Target, UPF0102 protein LY60_00776 from Bacillota: MDHKNKGYEYEKIAEKYLMENNFIVKHKNFLCRLGEIDIIAEKDGVTHFIEVKGRINTKNGYPREAVTPYKQRRIISAAKYYLMQIGRDDIFCQFDVVEIIKEENSINIVENAFWLSS

Starting nanobody, numbered sequentially along the chain: QVQLQESGGGLVQAGGSLRLSCAASGTISSSKLMGWYRQAPGKERELVAGIFSSGSTFYADSVKGRFTISRDNAKNTVYLQMNSLKPEDTAVYYCAVDNSEDLDSPRLDLYWGQGTQVTVSS

Computed backbone of the complex, before any changes:
Amino acid sequence: MDHKNKGYEYEKIAEKYLMENNFIVKHKNFLCRLGEIDIIAEKDGVTHFIEVKGRINTKNGYPREAVTPYKQRRIISAAKYYLMQIGRDDIFCQFDVVEIIKEENSINIVENAFWLSS
Amino acid sequence: QVQLQESGGGLVQAGGSLRLSCAASGTISSSKLMGWYRQAPGKERELVAGIFSSGSTFYADSVKGRFTISRDNAKNTVYLQMNSLKPEDTAVYYCAVDNSEDLDSPRLDLYWGQGTQVTVSS
Repeated sequence: MDHKNKGYEYEKIAEKYLMENNFIVKHKNFLCRLGEIDIIAEKDGVTHFIEVKGRINTKNGYPREAVTPYKQRRIISAAKYYLMQIGRDDIFCQFDVVEIIKEENSINIVENAFWLSS
Repeated sequence: QVQLQESGGGLVQAGGSLRLSCAASGTISSSKLMGWYRQAPGKERELVAGIFSSGSTFYADSVKGRFTISRDNAKNTVYLQMNSLKPEDTAVYYCAVDNSEDLDSPRLDLYWGQGTQVTVSS
């Protein structure tokens, strides 16, 4: 609840952080009927599907722990749609969480933060 | 092993209609994602439409409102109904199937058909 109205702010912070760390941001707020992806970025031949999570502090757990299995499946479905548009089956991909904790002034990318479920 | 056979292509006048079919055989009876691509002479292959096993669909902007993708899960067949055809729709149309059991990554493992020619005359 504490971060819902802050989503745009956290996504801007995440975008800046990613660019400073040599990612090429391809899309923000990628939406389709299947789901949504906060950020799609590329670095070193790998496509990153990124969920941005922000909190004021860690009292409600770390941001990466908030991505539910339901949300993961929606992100994966949207990612498959994106990959179909590219039309290649040899693209290396991963799912990451950018976690932002404002009181700590911390920004981290947690690579491979969740797995595909069948 | 996945085998794909497209049919339904041909020559049609502008404004006409065609229905493409692609029957898939092998181990893909539960394929999560099927689609159609096309490639015109001198151009890159482009996505036309896709459909998930759930029935959810997506389309290229150039064909929205004119083309309809559908599937028959019992027959393991995907269809593309093409209406209001234009000369710029002339291309080889390819069926594609994601052979996913794709369980640990969002990676596509696409199998492609041989293609069927669609020619739209003015």

All structures and binding outcomes here are computed predictions, not measurements.

Problem: The nanobody's Phe52, in CDR2, rests against the target's loop residue Leu34. What does F52W do?

Solution: It is predicted to impair binding. No reliable pose emerges, so the cause is unclear, and the starting design remains the current lead.

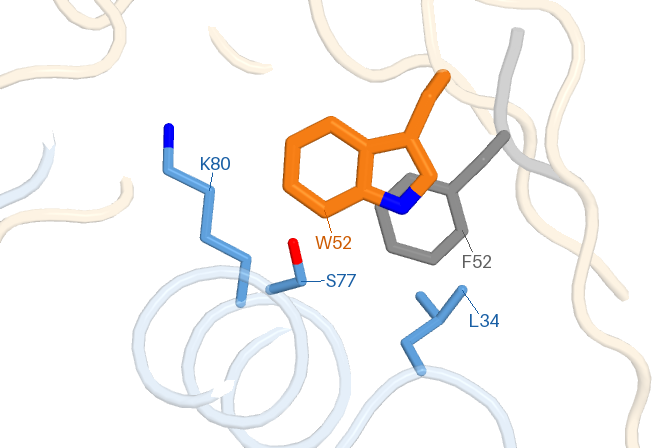
F52W near target Leu34, Ser77 and Lys80, with the old side chain gray, the new one orange and target residues blue. Here and below, any dashes link polar atoms that lie close in one sampled model; the description keeps to bonds found in a majority of the models.

Problem: Leu33 in CDR1 contacts the target's helical Met84, while Phe52 meets target Leu34. How does L33F + F52L fare?

Solution: Predicted binding is impaired, and the pose is uncertain. Exchanging aromatic and aliphatic shapes may spoil the fit at either site.

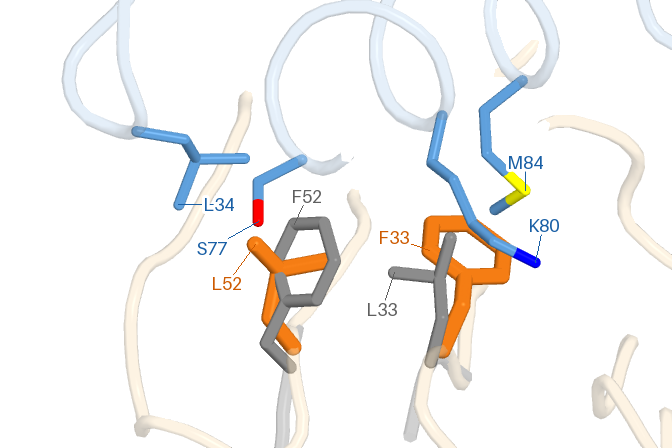
L33F + F52L near target Leu34, Ser77, Lys80 and Met84.

Problem: In CDR3, Ser100 hydrogen-bonds to target Lys80, and Pro106 lies against target Phe49, Cys93 and Phe95. What follows from S100D + P106N?

Solution: The pair is predicted to improve binding and becomes the current lead. Asp100 makes a backbone hydrogen bond to Lys80, while Arg107 loses its own. Asn106 pairs backbone to backbone with the target strand at Cys93. An acid near lysine and a backbone NH that proline lacks could both help, but neither edit is tested alone.

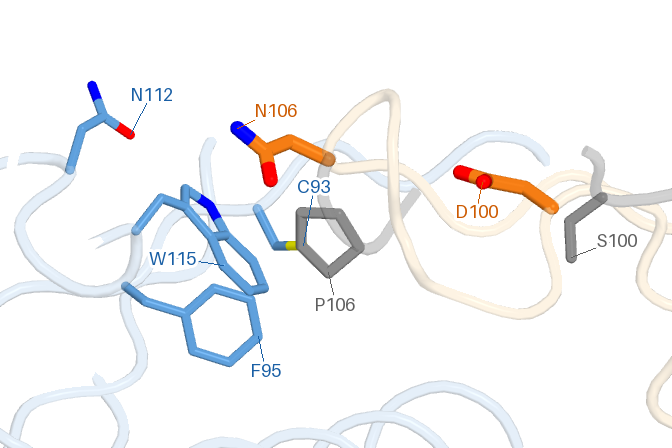
S100D + P106N with target Cys93, Phe95, Asn112 and Trp115.

Problem: CDR3's Leu108 touches target Leu83, Met84 and Ile91, and forms backbone bonds with target Asp90 and Ile91. Is L108I tolerated?

Solution: This variant is predicted to impair binding severely and has no dependable pose. Isoleucine branches closer to the backbone, which may disturb the packing beside the target strand.

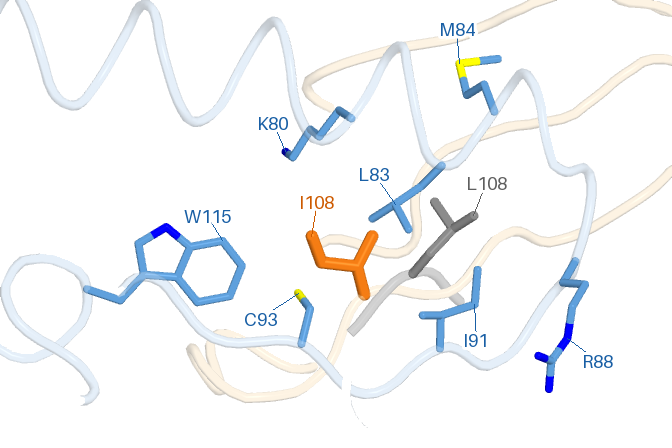
L108I among target Lys80, Leu83, Met84, Ile91 and Cys93.

Problem: Phe52 now contacts target Leu34, Ser77 and Lys80. What does F52W do on this lead?

Solution: Binding is predicted to be greatly impaired. The model cannot place the nanobody with confidence, perhaps because this particular arrangement leaves little room for the larger ring.

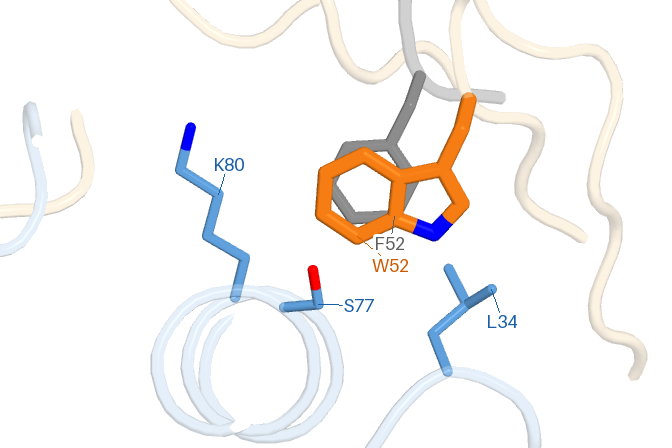
F52W beside target Leu34, Ser77 and Lys80.

Problem: Phe52 has those same partners, and CDR3's Leu103 touches target Lys80, Leu83, Cys93 and Phe95. What about F52G + L103V?

Solution: A large impairment is predicted, with no trustworthy pose. Both edits remove hydrophobic surface, so either could be responsible.

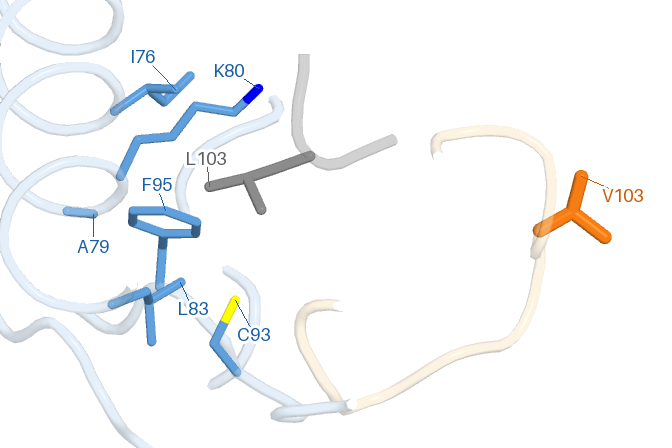
L103V near target Ile76, Lys80, Leu83, Cys93 and Phe95.

Problem: With Phe52 still against target Leu34, Ser77 and Lys80, how does F52L alone compare?

Solution: It is predicted to impair binding. Leu52 keeps only Leu34, and Leu103 loses target Cys93. Leucine probably cannot span the patch as a ring does.

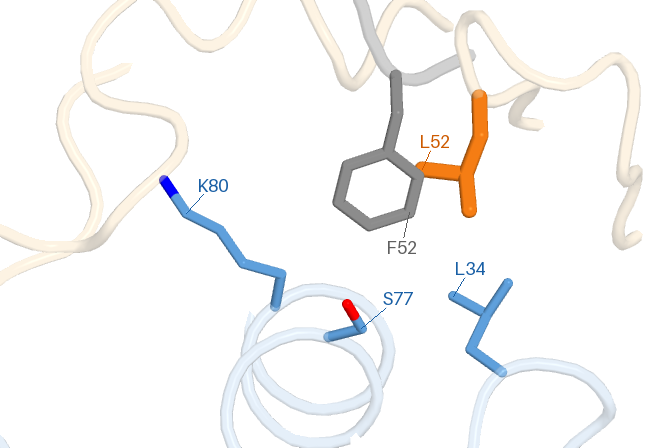
F52L with target Leu34, Ser77 and Lys80.

Problem: Asn106 bonds through its backbone to target Cys93, and Leu110, also in CDR3, contacts target Met84. What does N106T + L110N bring?

Solution: The prediction is sharply impaired binding and an unresolved pose. A polar asparagine may suit methionine poorly, though the threonine could also be at fault.

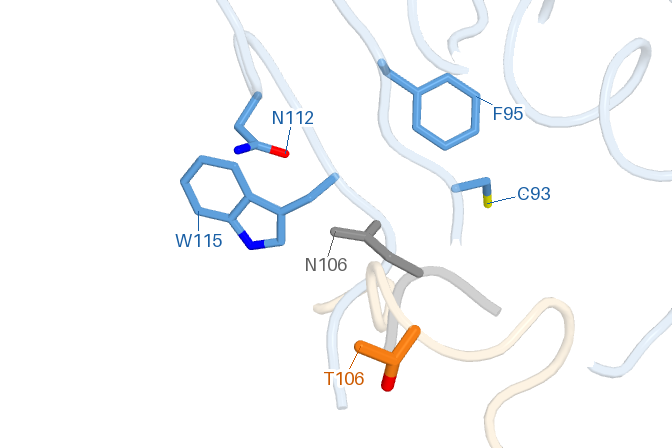
N106T near target Cys93, Phe95, Asn112 and Trp115.

Problem: In CDR3, Glu101 grazes target Lys80, and Asp102 brushes target Arg73 and Ile76. How does E101W + D102E perform?

Solution: Together they are predicted to impair binding. Neither new residue holds a steady contact, and the pose shifts. Despite gains elsewhere, Asp100 loses its bond to target Lys80 and Phe58 leaves target Met84. Removing an acid near Lys80 may contribute.

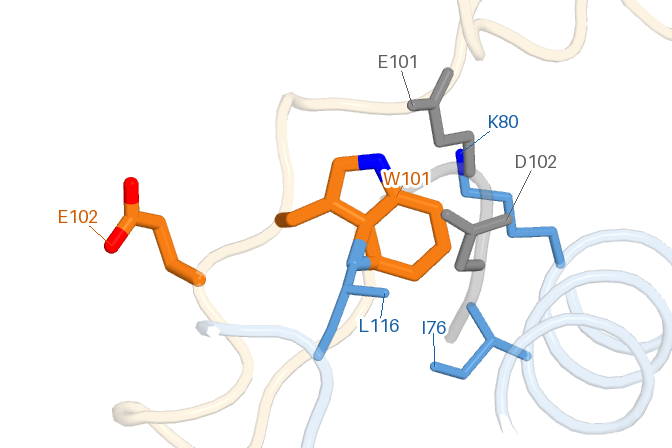
E101W + D102E with target Ile76, Lys80 and Leu116.

Problem: CDR2's Phe58 sits against target Leu34, Tyr81 and Met84. What is the effect of F58Y?

Solution: Predicted binding is heavily impaired, and no convincing pose is found. The added hydroxyl may crowd this largely nonpolar patch or be buried without a partner.

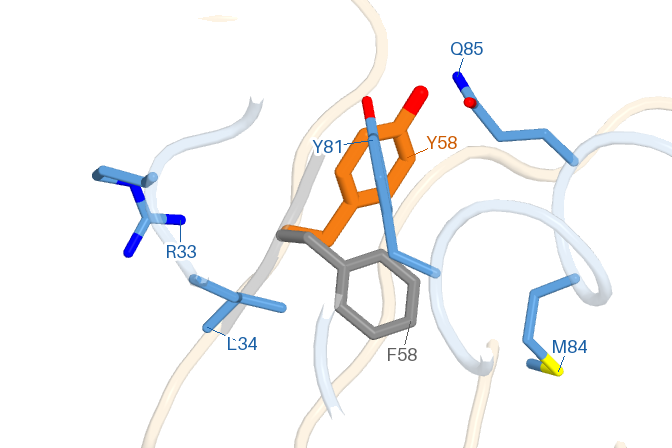
F58Y beside target Arg33, Leu34, Tyr81, Met84 and Gln85.

Problem: Asp100 makes a backbone hydrogen bond to target Lys80. What happens with D100E?

Solution: The edit is predicted to impair binding. Glu100 only skims Lys80, and both Phe52 and Leu103 lose contact with that lysine. The charge is unchanged, so the extra length is the likely cause.

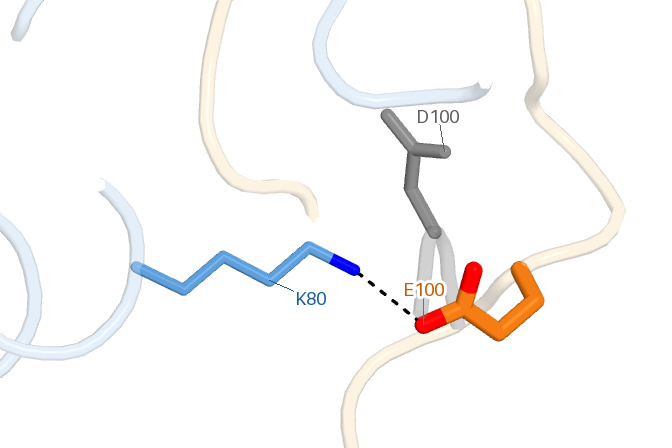
D100E next to target Lys80.

Problem: Asp109 in CDR3 has no lasting contact with the target. What does D109R change?

Solution: It is predicted to improve binding and becomes the current lead. Arg109 lies against target Asp90, plausibly replacing repulsion with attraction. The pose shifts: Leu108 gains target Phe49 and Ala79, while Asp100 loses its backbone bond to target Lys80.

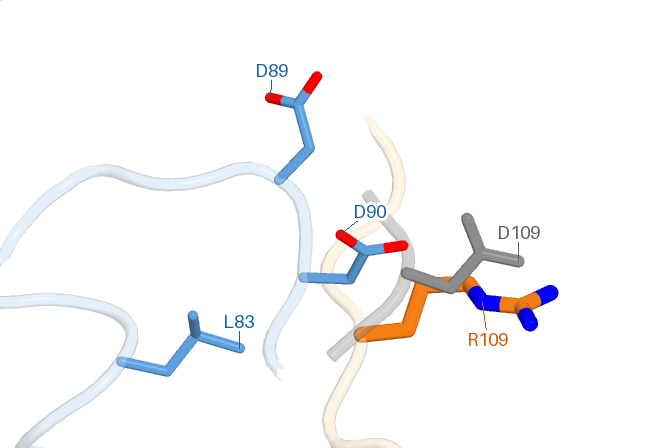
D109R near target Leu83, Asp89 and Asp90.

Problem: Leu33 now touches target Lys80 and Met84. How does L33M compare?

Solution: Predicted binding is essentially unchanged, and the current lead stays. Met33 keeps both partners and adds target Tyr81, suggesting that a flexible hydrophobic chain serves about as well.

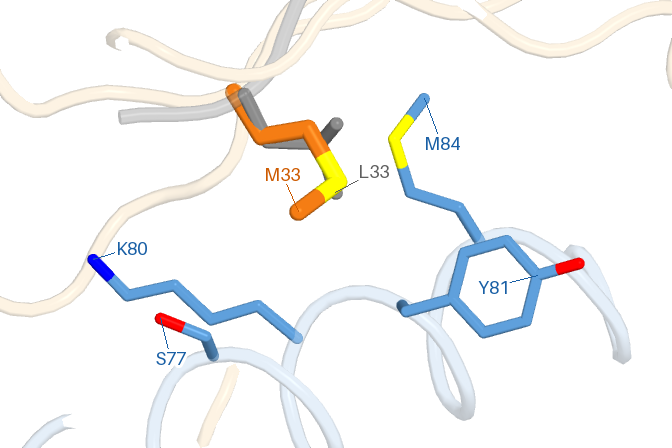
L33M with target Ser77, Lys80, Tyr81 and Met84.

Problem: Leu33 contacts target Lys80 and Met84, and Ala96, at the base of CDR3, only just reaches Met84. What results from L33I + A96Y?

Solution: The variant is predicted to impair binding markedly. Ile33 retains both partners and Tyr96 presses on Met84, so the contacts do not explain the loss. Crowding around Met84 is one possibility.

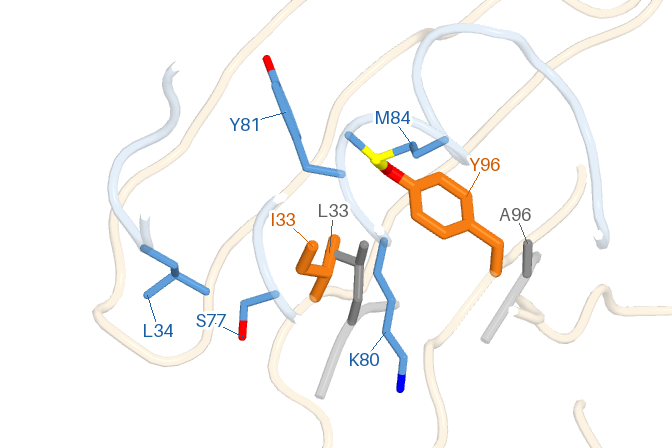
L33I + A96Y near target Ser77, Lys80, Tyr81 and Met84.

Problem: Phe52 now meets target Cys32, Leu34 and Tyr81. Leu110 touches target Leu83 and Met84 and forms a backbone bond with target Asp89. What does F52W + L110V do?

Solution: Strongly impaired binding is predicted. Trp52 trades Tyr81 for target Ser77, and Val110 keeps leucine's partners, but Leu47 loses Met84 and Leu108 loses target Cys93. The shorter valine may loosen the packing, though this variant alone cannot separate the edits.

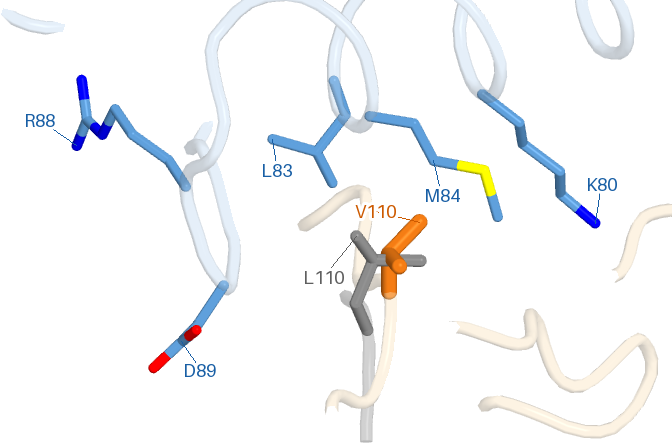
L110V beside target Leu83, Met84, Arg88 and Asp89.

Problem: In CDR2, Gly50 has no steady target contact, and Thr57 makes a backbone hydrogen bond to target Arg33. How does G50L + T57I turn out?

Solution: It is predicted to impair binding by a wide margin. Ile57 keeps the bond and Leu50 reaches target Tyr81 and Met84, but Leu47 loses Met84. The added bulk may displace existing packing, although neither edit is isolated.

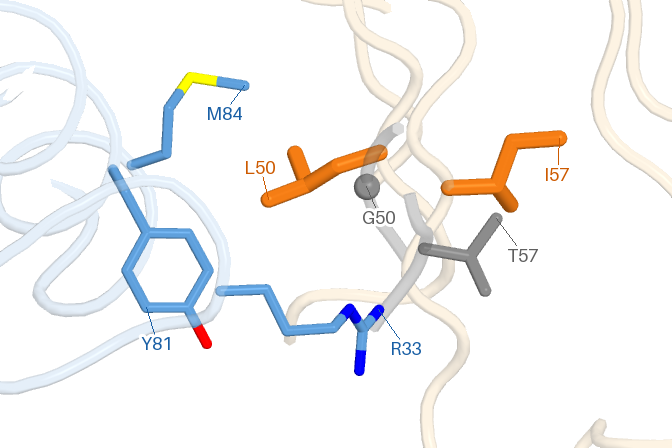
G50L + T57I with target Arg33, Tyr81 and Met84.

Problem: The nanobody's Met34, in CDR1, makes only glancing contact with target Met84. Does M34Y matter?

Solution: Binding is predicted to stay about level, so the current lead is kept. Tyr34 is just as marginal a contact, probably because this position points mostly away from the target.

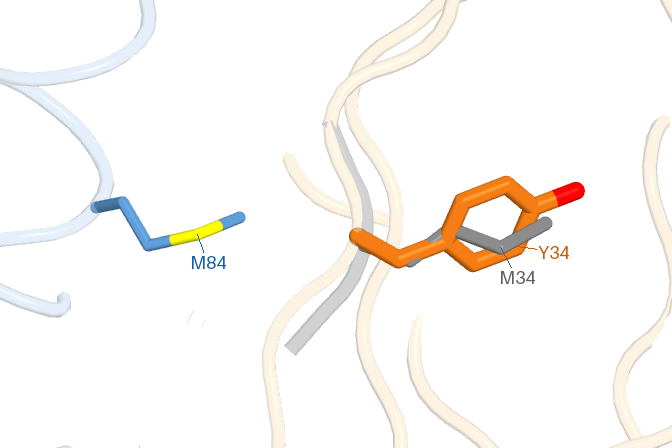
M34Y near target Met84.

Problem: Phe52 still lies against target Cys32, Leu34 and Tyr81. What does F52W alone do on this lead?

Solution: Here it is predicted to improve binding and becomes the current lead. Trp52 spans target Leu34, Ser77 and Tyr81. The pose shift that accompanied D109R may have made room for the larger ring. This result also implicates L110V, alone or in combination, in the earlier loss with F52W + L110V.

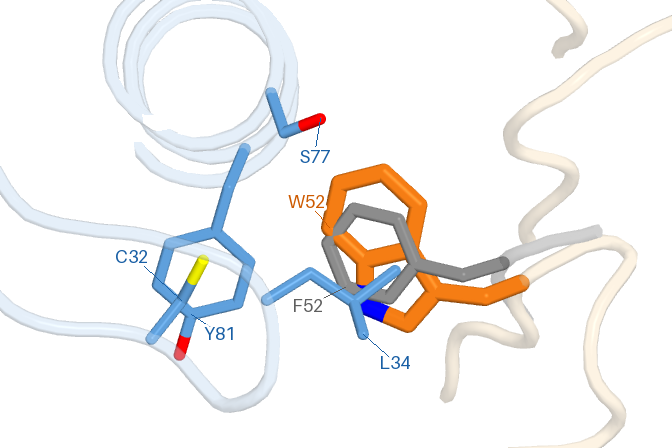
F52W with target Cys32, Leu34, Ser77 and Tyr81.

The best design overall carries F52W + S100D + P106N + D109R and is predicted to bind far better than the start: QVQLQESGGGLVQAGGSLRLSCAASGTISSSKLMGWYRQAPGKERELVAGIWSSGSTFYADSVKGRFTISRDNAKNTVYLQMNSLKPEDTAVYYCAVDNDEDLDSNRLRLYWGQGTQVTVSS

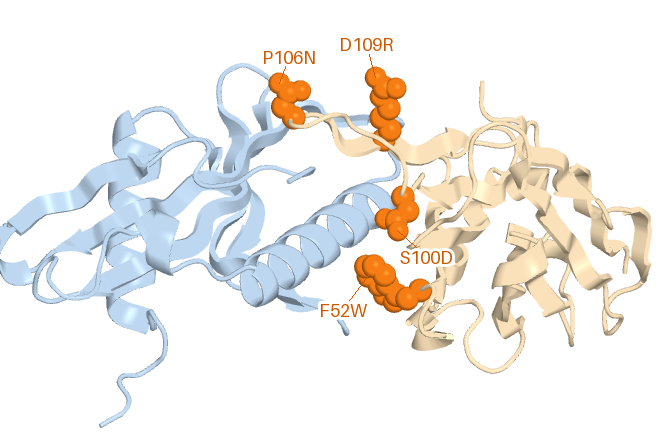
The final complex, with the target pale blue, the nanobody pale orange and side chains that differ from the start as orange spheres.

The predictions favor a binder that surrounds the target's Met84 with hydrophobic side chains, here Leu33, Tyr37, Leu47, Phe58 and Leu110. Methionine also serves at binder position 33. An aromatic residue at position 52 covers target Leu34 and Tyr81, with tryptophan preferred only in the later pose.

They also favor CDR3 backbone bonds from Asn106, Leu108 and Leu110 to target Cys93, Ile91 and Asp89, respectively, with the Leu108 side chain nestled among target Phe49, Ala79 and Leu116. Charges should be complementary: Asp98 and Asp100 face target Lys80, while Arg45, Arg107 and Arg109 face target Asp89 and Asp90.

The predictions disfavor isoleucine at binder position 108, tyrosine at 58, glutamate at 100 and leucine at 52. On the weaker evidence of paired edits, they also argue against shortening Leu110 or making it polar, and against adding bulk at positions 50 and 96 beside target Met84.